The target is the flagellar secretion chaperone FliS from Gammaproteobacteria.

Target sequence: MSNYNSQEALKQYRQLGLETQINNASPHRLIQLLMDGTLDRLKGAKAAMDRGDSATKGVLIGKAMAIISGLRSSLNMDVENSDLPERLDGLYDYMGRRLLEASTYNKSEVIEEVIDLMKTIKSGWDGIEQQSQL

Starting binder sequence: MSEATERAVRRLVSPRRARLAVYEMVAADIDSGQSLPFYLRLARQDPAILPILRDVQERISDPEVREKLRRFIDELRARL

A model of the two together, with the target as the first chain:
């Protein structure tokens, strides 16, 4: 530490604080990101399917299904007096099954169904923060 | 986010597993090369995405993928 100066100390403190902030990112925001990522891939997949681009459609549906699997894995199922985790898990499972069907049989309307379901779930998720602001 | 809201969310969602899912999403996106518009839109609406992407970059063990994400983050910053 003999070559240590005040600017280097400040840089080290700021870097430690940034790393802490990254690791403490709001779980609420992390789930919003996953939901937005799902919607983005599904919208792209529907567009690709509608134009006959099977390779792009397959990649994007695969990515969306992987993100939904991550949403399922993020749920705590041990919440007493609440069936919300089980209900969300069931909806996510249904979405995955419908996306596989849409990709296998090129059913663009089934992709739109899953988009609408995710929008509904995300609307409820986004509203949790607004409830706390009263 | 209020402390009470964060506690309610933590009952429903594991923060650790949510972070892992985000890391996996981002890592998959830089491999495909198709994702810049999505992340640019998010960063313009909410700059907190940038620290999240840097956290993912620091946790990637593959040097080629890590360097690709570094360039991706630089491109996002340049376009903001």

All structures and outcomes here are computed predictions, and none has been checked by experiment.

## Candidate 1

S14N/D55R is expected to hurt, so the starting design remains the running best. The binder's loop residue 14 keeps its backbone hydrogen bond to target Ser74, which needs no particular side chain. In helix 4, Asp55 rests against target Ile22, whereas the longer Arg55 reaches target Asn23 and bonds to its backbone. Binder Arg10 and Arg17 lose hydrogen bonds around target residues 73 to 76, which may outweigh that gain.

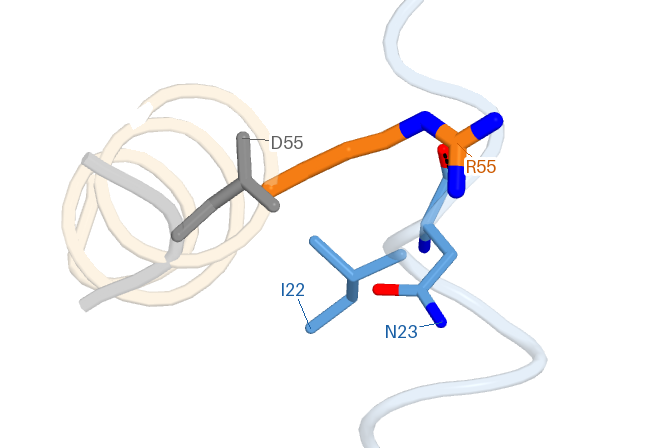
D55R is shown near target Ile22 and Asn23, with the old side chain gray, the new one orange and the target's residues blue. The close-ups each come from a single predicted structure, whose polar contacts are dashed; a bond that most other predictions lack is treated as absent in the text.

## Candidate 2

The pair P15I/D46E is also expected to hurt and is dropped. In binder helix 2, isoleucine lies against target Pro27 much as proline does. The clearer change is in a binder loop, where Asp46 forms a salt bridge with target Arg29 but Glu46 only grazes it. The charge is the same, so the extra length may misplace it.

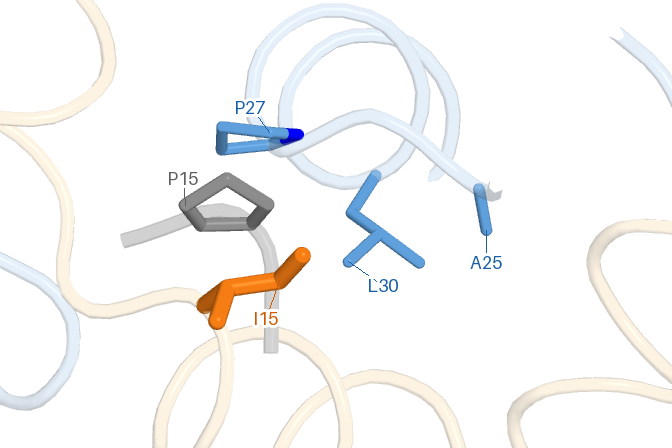
P15I is shown with target Ala25, Pro27 and Leu30.

## Candidate 3

R11M/V13I is expected to make little difference, and the running best stands. Met11, in binder helix 1, retains the backbone hydrogen bond to target Asn76 and adds contact with target Val79. Ile13, in the following loop, stays against target Ile31 and Trp125 while trading Ser74 for Pro27. Binder Leu12 leaves target Trp125 and binder Arg17 leaves target Asn76, so gains and losses may cancel.

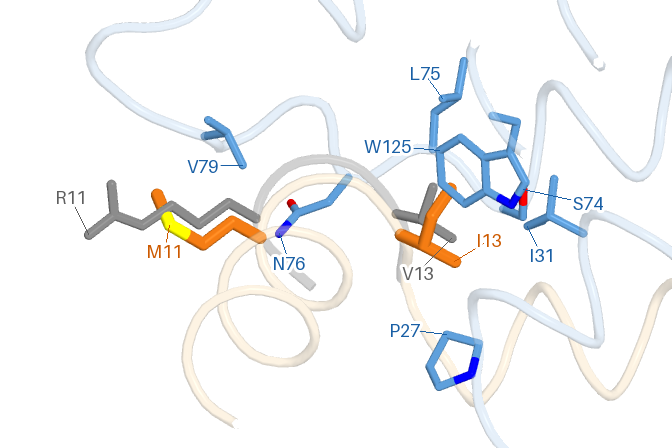
V13I and R11M are shown with target Pro27, Ile31, Asn76, Val79 and Trp125.

## Candidate 4

M25Q/D29S, in binder helix 2, is expected to hurt and is not kept. Met25 lies on the target's hydrophobic Leu33, Leu34 and Ile67; the polar Gln25 loses Leu33. Asp29 forms salt bridges with target Arg41 and Lys63, while Ser29 only hydrogen-bonds to Arg41. Either swap could be responsible, since each seems a poorer chemical match for its neighbors.

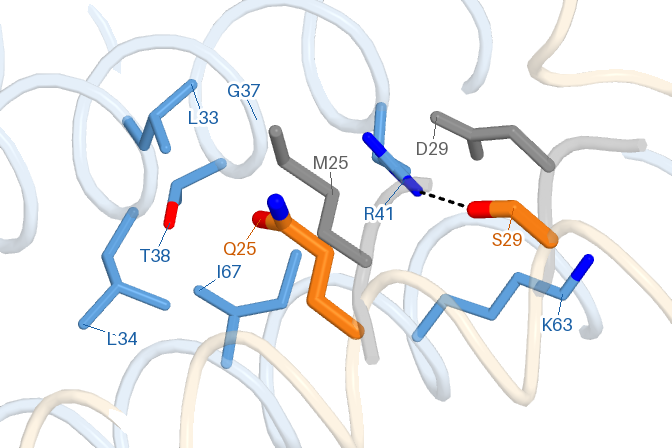
M25Q and D29S are shown with target Leu33, Leu34, Arg41, Lys63 and Ile67.

## Candidate 5

With D29E/I52N, the change is expected to hurt, and the running best stays. Binder Glu29 preserves the salt bridges to target Arg41 and Lys63. In helix 4, however, Ile52 covers target Leu30 and Leu33, and Asn52 finds no lasting partner. The binder shifts, and its Ser32 loses a hydrogen bond to target Lys63. Removing a hydrophobic support is a plausible cause, though the longer acid may contribute.

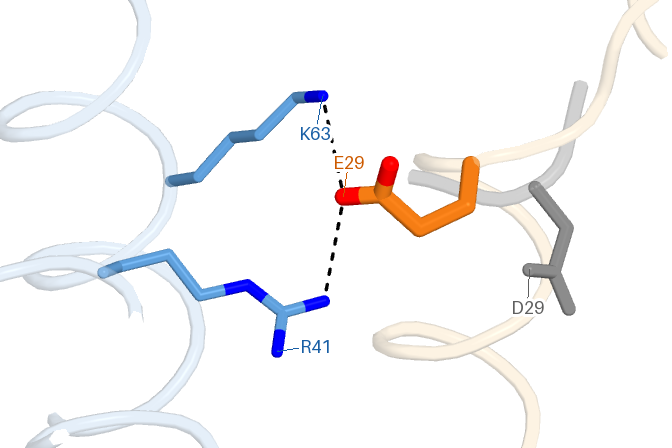
D29E is shown with target Arg41 and Lys63, with the old binder superimposed on the new pose.

## Candidate 6

R10P/F38Y is expected to hurt and is set aside. In binder helix 1, Arg10 touches target Pro27 and bonds to target Asn76 through its backbone. Proline, which often distorts helices, keeps neither interaction, and binder Val9 loses target Pro27 and Trp125. In helix 3, Tyr38 gains a hydrogen bond to the backbone of target Gly37 but gives up the phenylalanine's contact with Asp36 and Arg41. Both sites may pay a price.

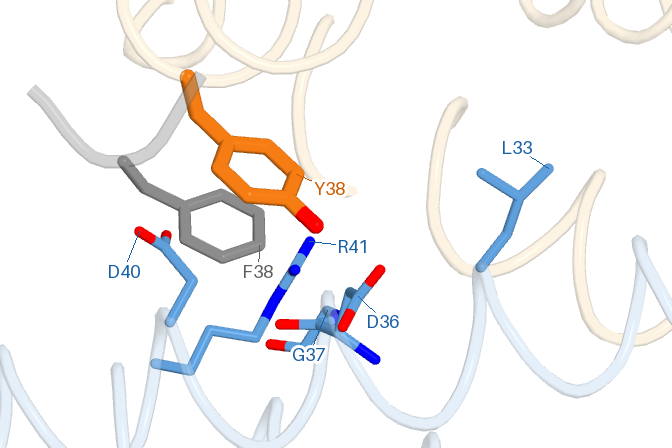
F38Y is shown with target Asp36, Gly37, Asp40 and Arg41.

## Candidate 7

Introducing R11K/M25K is expected to hurt, so neither swap is retained. Binder Lys11 lacks the backbone hydrogen bond that Arg11 makes to target Asn76. Binder Lys25 loses target Leu33, as glutamine does, and brings a positive charge close to target Arg41. Binder Asp29 also loses its salt bridge to target Lys63. A cation probably suits this hydrophobic patch with its basic rim poorly.

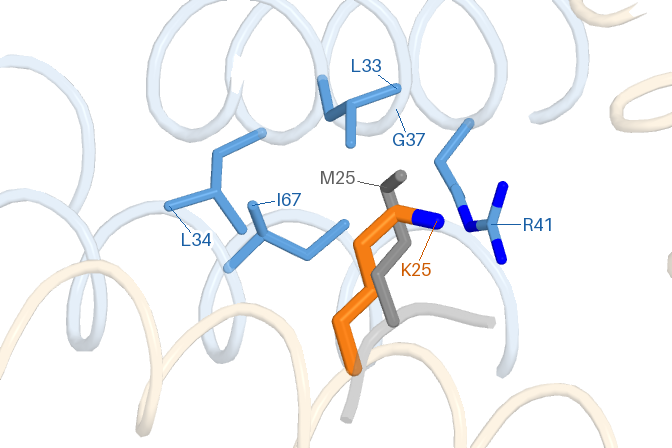
M25K is shown with target Leu33, Leu34, Arg41 and Ile67.

## Candidate 8

L42Q/P51A is expected to help, and it becomes the running best. Leu42, in binder helix 3, only brushes the target. Gln42 rests on target Leu33 and hydrogen-bonds to target Arg29 and Asp36, as suits an amide that can both accept and donate. Binder Val13 gains a backbone bond to target Asn76. Binder position 51 has no steady contact either way, but alanine may regularize helix 4, so the credit cannot be divided.

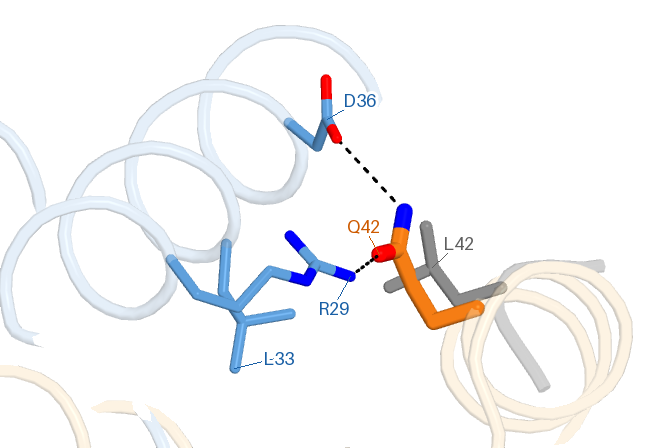
L42Q is shown with target Arg29, Leu33 and Asp36.

## Candidate 9

A48P/I52M, in binder helix 4, is expected to hurt and is discarded. Position 48 makes no lasting target contact with either side chain. Ile52 now lies on target Ala25 and Leu30, while Met52 meets Arg29 and Leu30. Binder Thr5 loses a hydrogen bond to target Ser132. Proline may disturb the helix, or position 52 may need isoleucine's shape as well as its hydrophobicity.

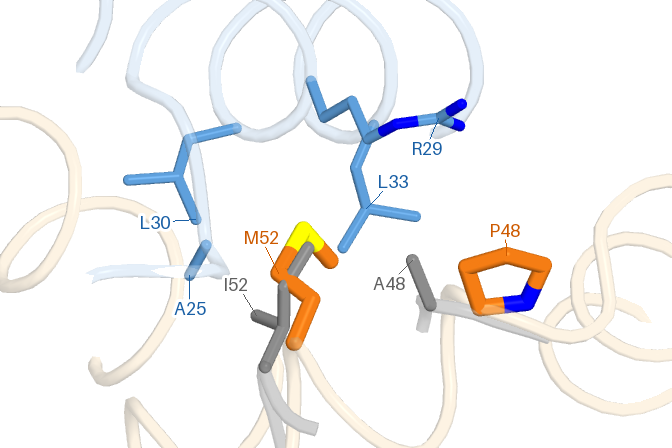
I52M and A48P are shown with target Ala25, Arg29, Leu30 and Leu33, with the old binder superimposed on the new pose.

## Candidate 10

V22M/A48N is expected to leave binding about the same and is not adopted. In binder helix 2, Val22 touches target Leu30, Leu33 and Leu34, and Met22 keeps all but Leu34. Binder Asn48, like alanine, has no steady partner. The leucine patch appears to accept another hydrophobic side chain without rewarding the extra length.

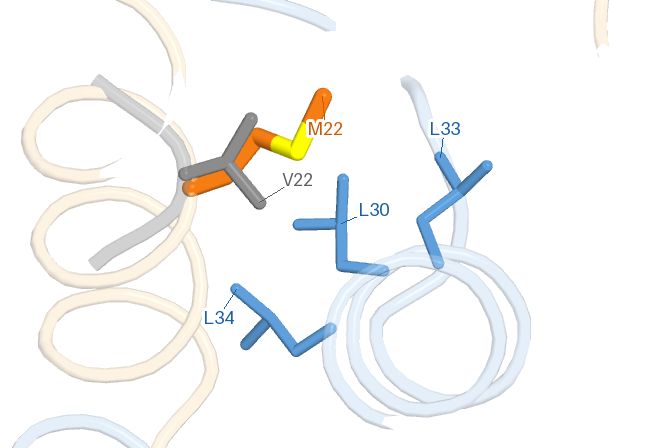
V22M is shown with target Leu30, Leu33 and Leu34, with the old binder superimposed on the new pose.

## Candidate 11

The combination L20E/V65K is expected to help and is carried into the running best. Neither position, in binder helices 2 and 5, holds a target contact before or after. Elsewhere, binder Tyr39 gains a hydrogen bond to target Arg41, and contacts near the binder's N-terminus are both gained and lost. Direct contacts do not explain the result; the new charges may act through the binder's own fold.

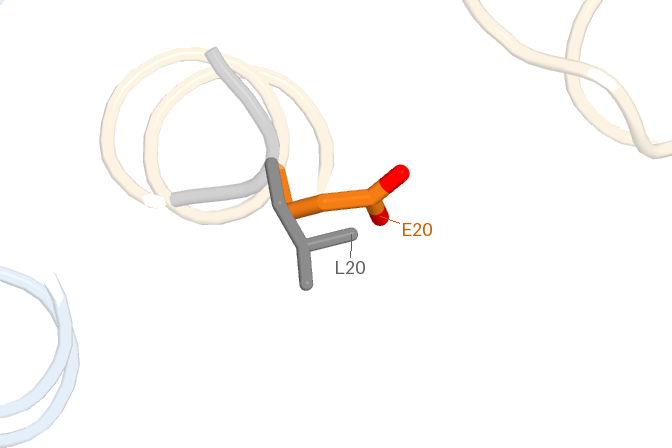
L20E is shown, with no target residue near enough to draw.

## Candidate 12

V9L/R17H is expected to be roughly neutral, leaving the running best in place. In binder helix 1, Leu9 meets target His28, Trp125 and Ile128 just as valine does. In helix 2, His17 keeps the arginine's hydrogen bond to the backbone of target Ser73 but loses those to Leu75 and Asn76. These bonds seem less important than they look.

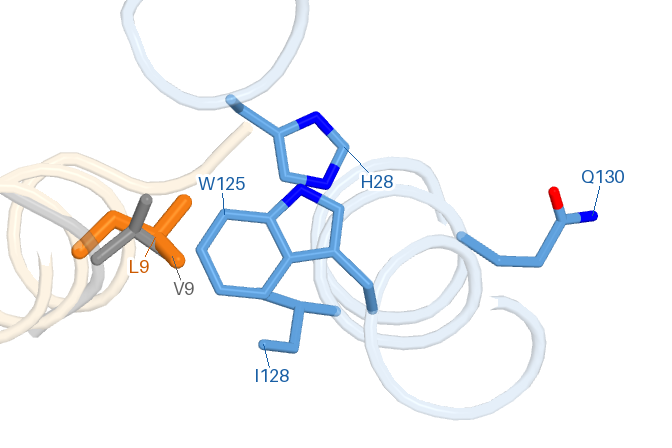
V9L is shown with target His28, Trp125 and Ile128.

## Candidate 13

V13I/I49Y is expected to help, and both swaps join the running best. Binder Ile13 retains valine's contacts with target Pro27, Ile31 and Trp125 but not its backbone bond to Asn76. In helix 4, Ile49 scarcely reaches the target, whereas the larger Tyr49 settles on target Leu33. Binder Met1 also engages target His28 and Ser132. V13I brings no net gain in candidate 3, which hints that tyrosine matters more, although the background and partner swap differ.

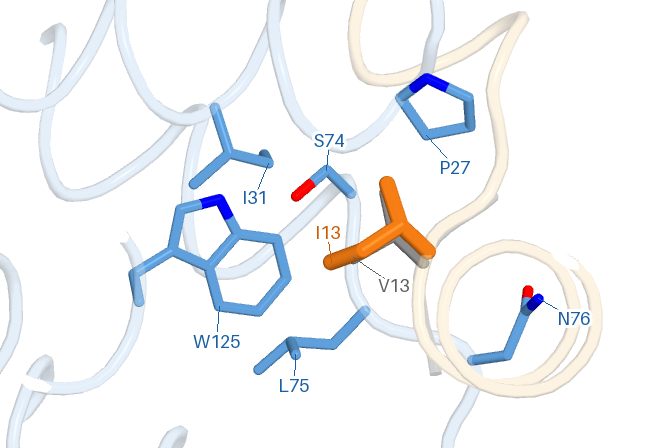
V13I is shown with target Pro27, Ile31, Asn76 and Trp125.

## Candidate 14

For M1L/R17F, little change is expected, and the running best is retained. At the binder's N-terminus, Leu1 loses the backbone hydrogen bond to target Ser132 but adds contact with target Ile128 and Glu129. Binder Phe17 gives up all of the arginine's hydrogen bonds and leans on target Ser74. Together with the histidine variant, this suggests that position 17 is tolerant.

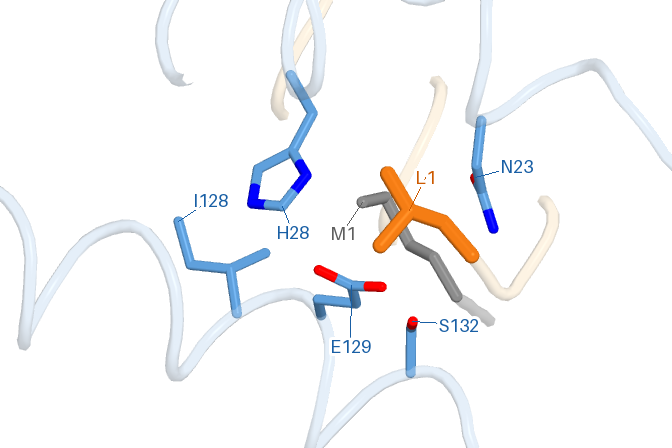
M1L is shown with target His28, Ile128, Glu129 and Ser132.

## Candidate 15

V9W/D29W is expected to hurt badly and is rejected. Binder Trp9 keeps valine's contacts with target Pro27, His28 and Trp125 and adds Ile128, but binder Met1 loses target Ser132. Binder Trp29 lies against target Arg41 and Leu60, and the salt bridges to Arg41 and Lys63 vanish. Lost charge pairing is a likely contributor, and the bulk at position 9 may add to the cost.

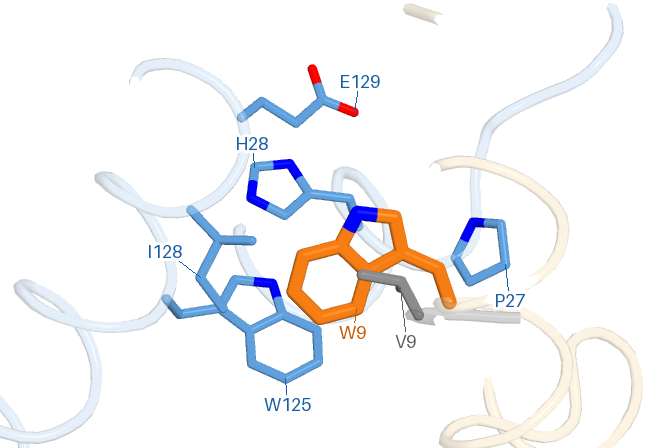
V9W is shown with target Pro27, His28, Trp125 and Ile128.

## Candidate 16

L12I/S14N is expected to have almost no effect and is not carried forward. In binder helix 1, Ile12 stays on target Pro85 and Trp125 while exchanging Leu75 for Leu84. Binder positions 12 and 14 keep their backbone hydrogen bonds to target Asn76 and Ser74, respectively. S14N therefore seems tolerated, which points tentatively to D55R as the problem in candidate 1.

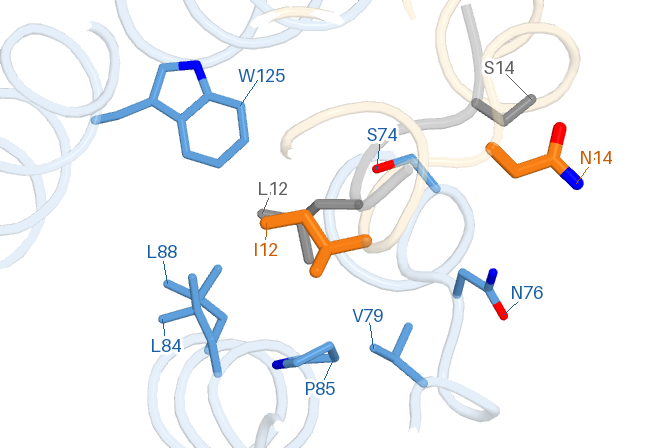
L12I and S14N are shown with target Ser74, Asn76, Leu84, Pro85 and Trp125.

## Candidate 17

A18H/A48N is expected to hurt, so the running best is unchanged. In binder helix 2, Ala18 sits against target Leu30, and the larger His18 also reaches target Pro27. Binder Arg10 loses that proline, and binder Met1 loses target Ser132. Binder Asn48 only skims target Asn24. Because A48N appears harmless in candidate 10, crowding by histidine is the likelier explanation.

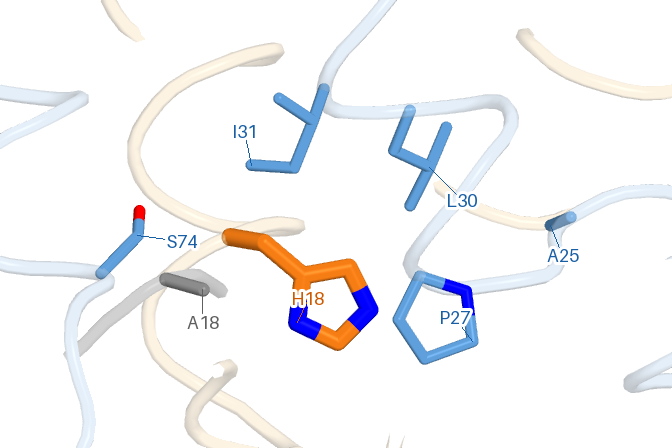
A18H is shown with target Pro27, Leu30 and Ile31.

## What the target favors

The best design overall is candidate 13, carrying V13I/L20E/L42Q/I49Y/P51A/V65K. Its interface is predicted with confidence and is expected to be much better than the starting one.

Final binder sequence: MSEATERAVRRLISPRRAREAVYEMVAADIDSGQSLPFYLRQARQDPAYLAILRDVQERISDPEKREKLRRFIDELRARL

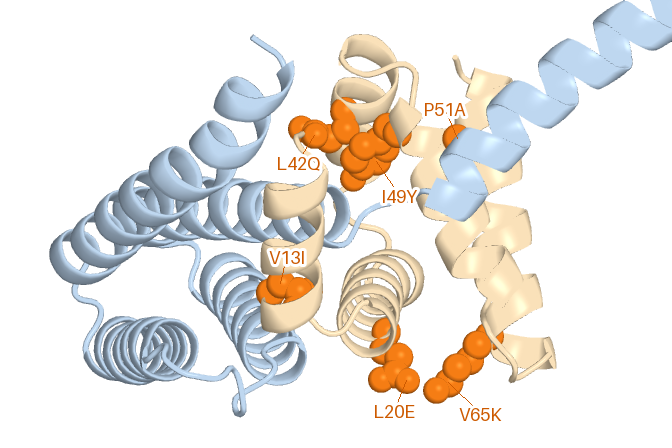
The final complex is shown with the target pale blue, the binder pale orange and the side chains that differ from the start as orange spheres.

The predictions favor a hydrophobic center. Medium aliphatic side chains at binder positions 9, 12 and 13 cover the target surface around Pro27, Ile31 and Trp125, beside backbone bonds from binder residues 11, 12 and 14 to target Asn76 and Ser74. Binder Ala18, Ala21, Val22 and Met25 follow target Leu30, Leu34 and Ile67, while binder Tyr49 and Ile52 cover target Leu33.

At the rim, the predictions favor complementary charges: binder Asp29 against target Arg41 and Lys63, Asp46 against target Arg29, and Arg41 against target Asp40. Binder Phe38 lies alongside, over target Gly37. Binder Gln42 arrives with an improvement, though its contacts do not persist in the final model, and the gain with Glu20 and Lys65 suggests that positions outside the interface matter too.

Since the swaps come in pairs, individual cautions are inferences. The predictions argue against polar or positive side chains at binder position 25, losing the acid at 29 or lengthening it at 46, replacing Ile52, adding bulk at 18, and placing proline in helices at 10 or 48.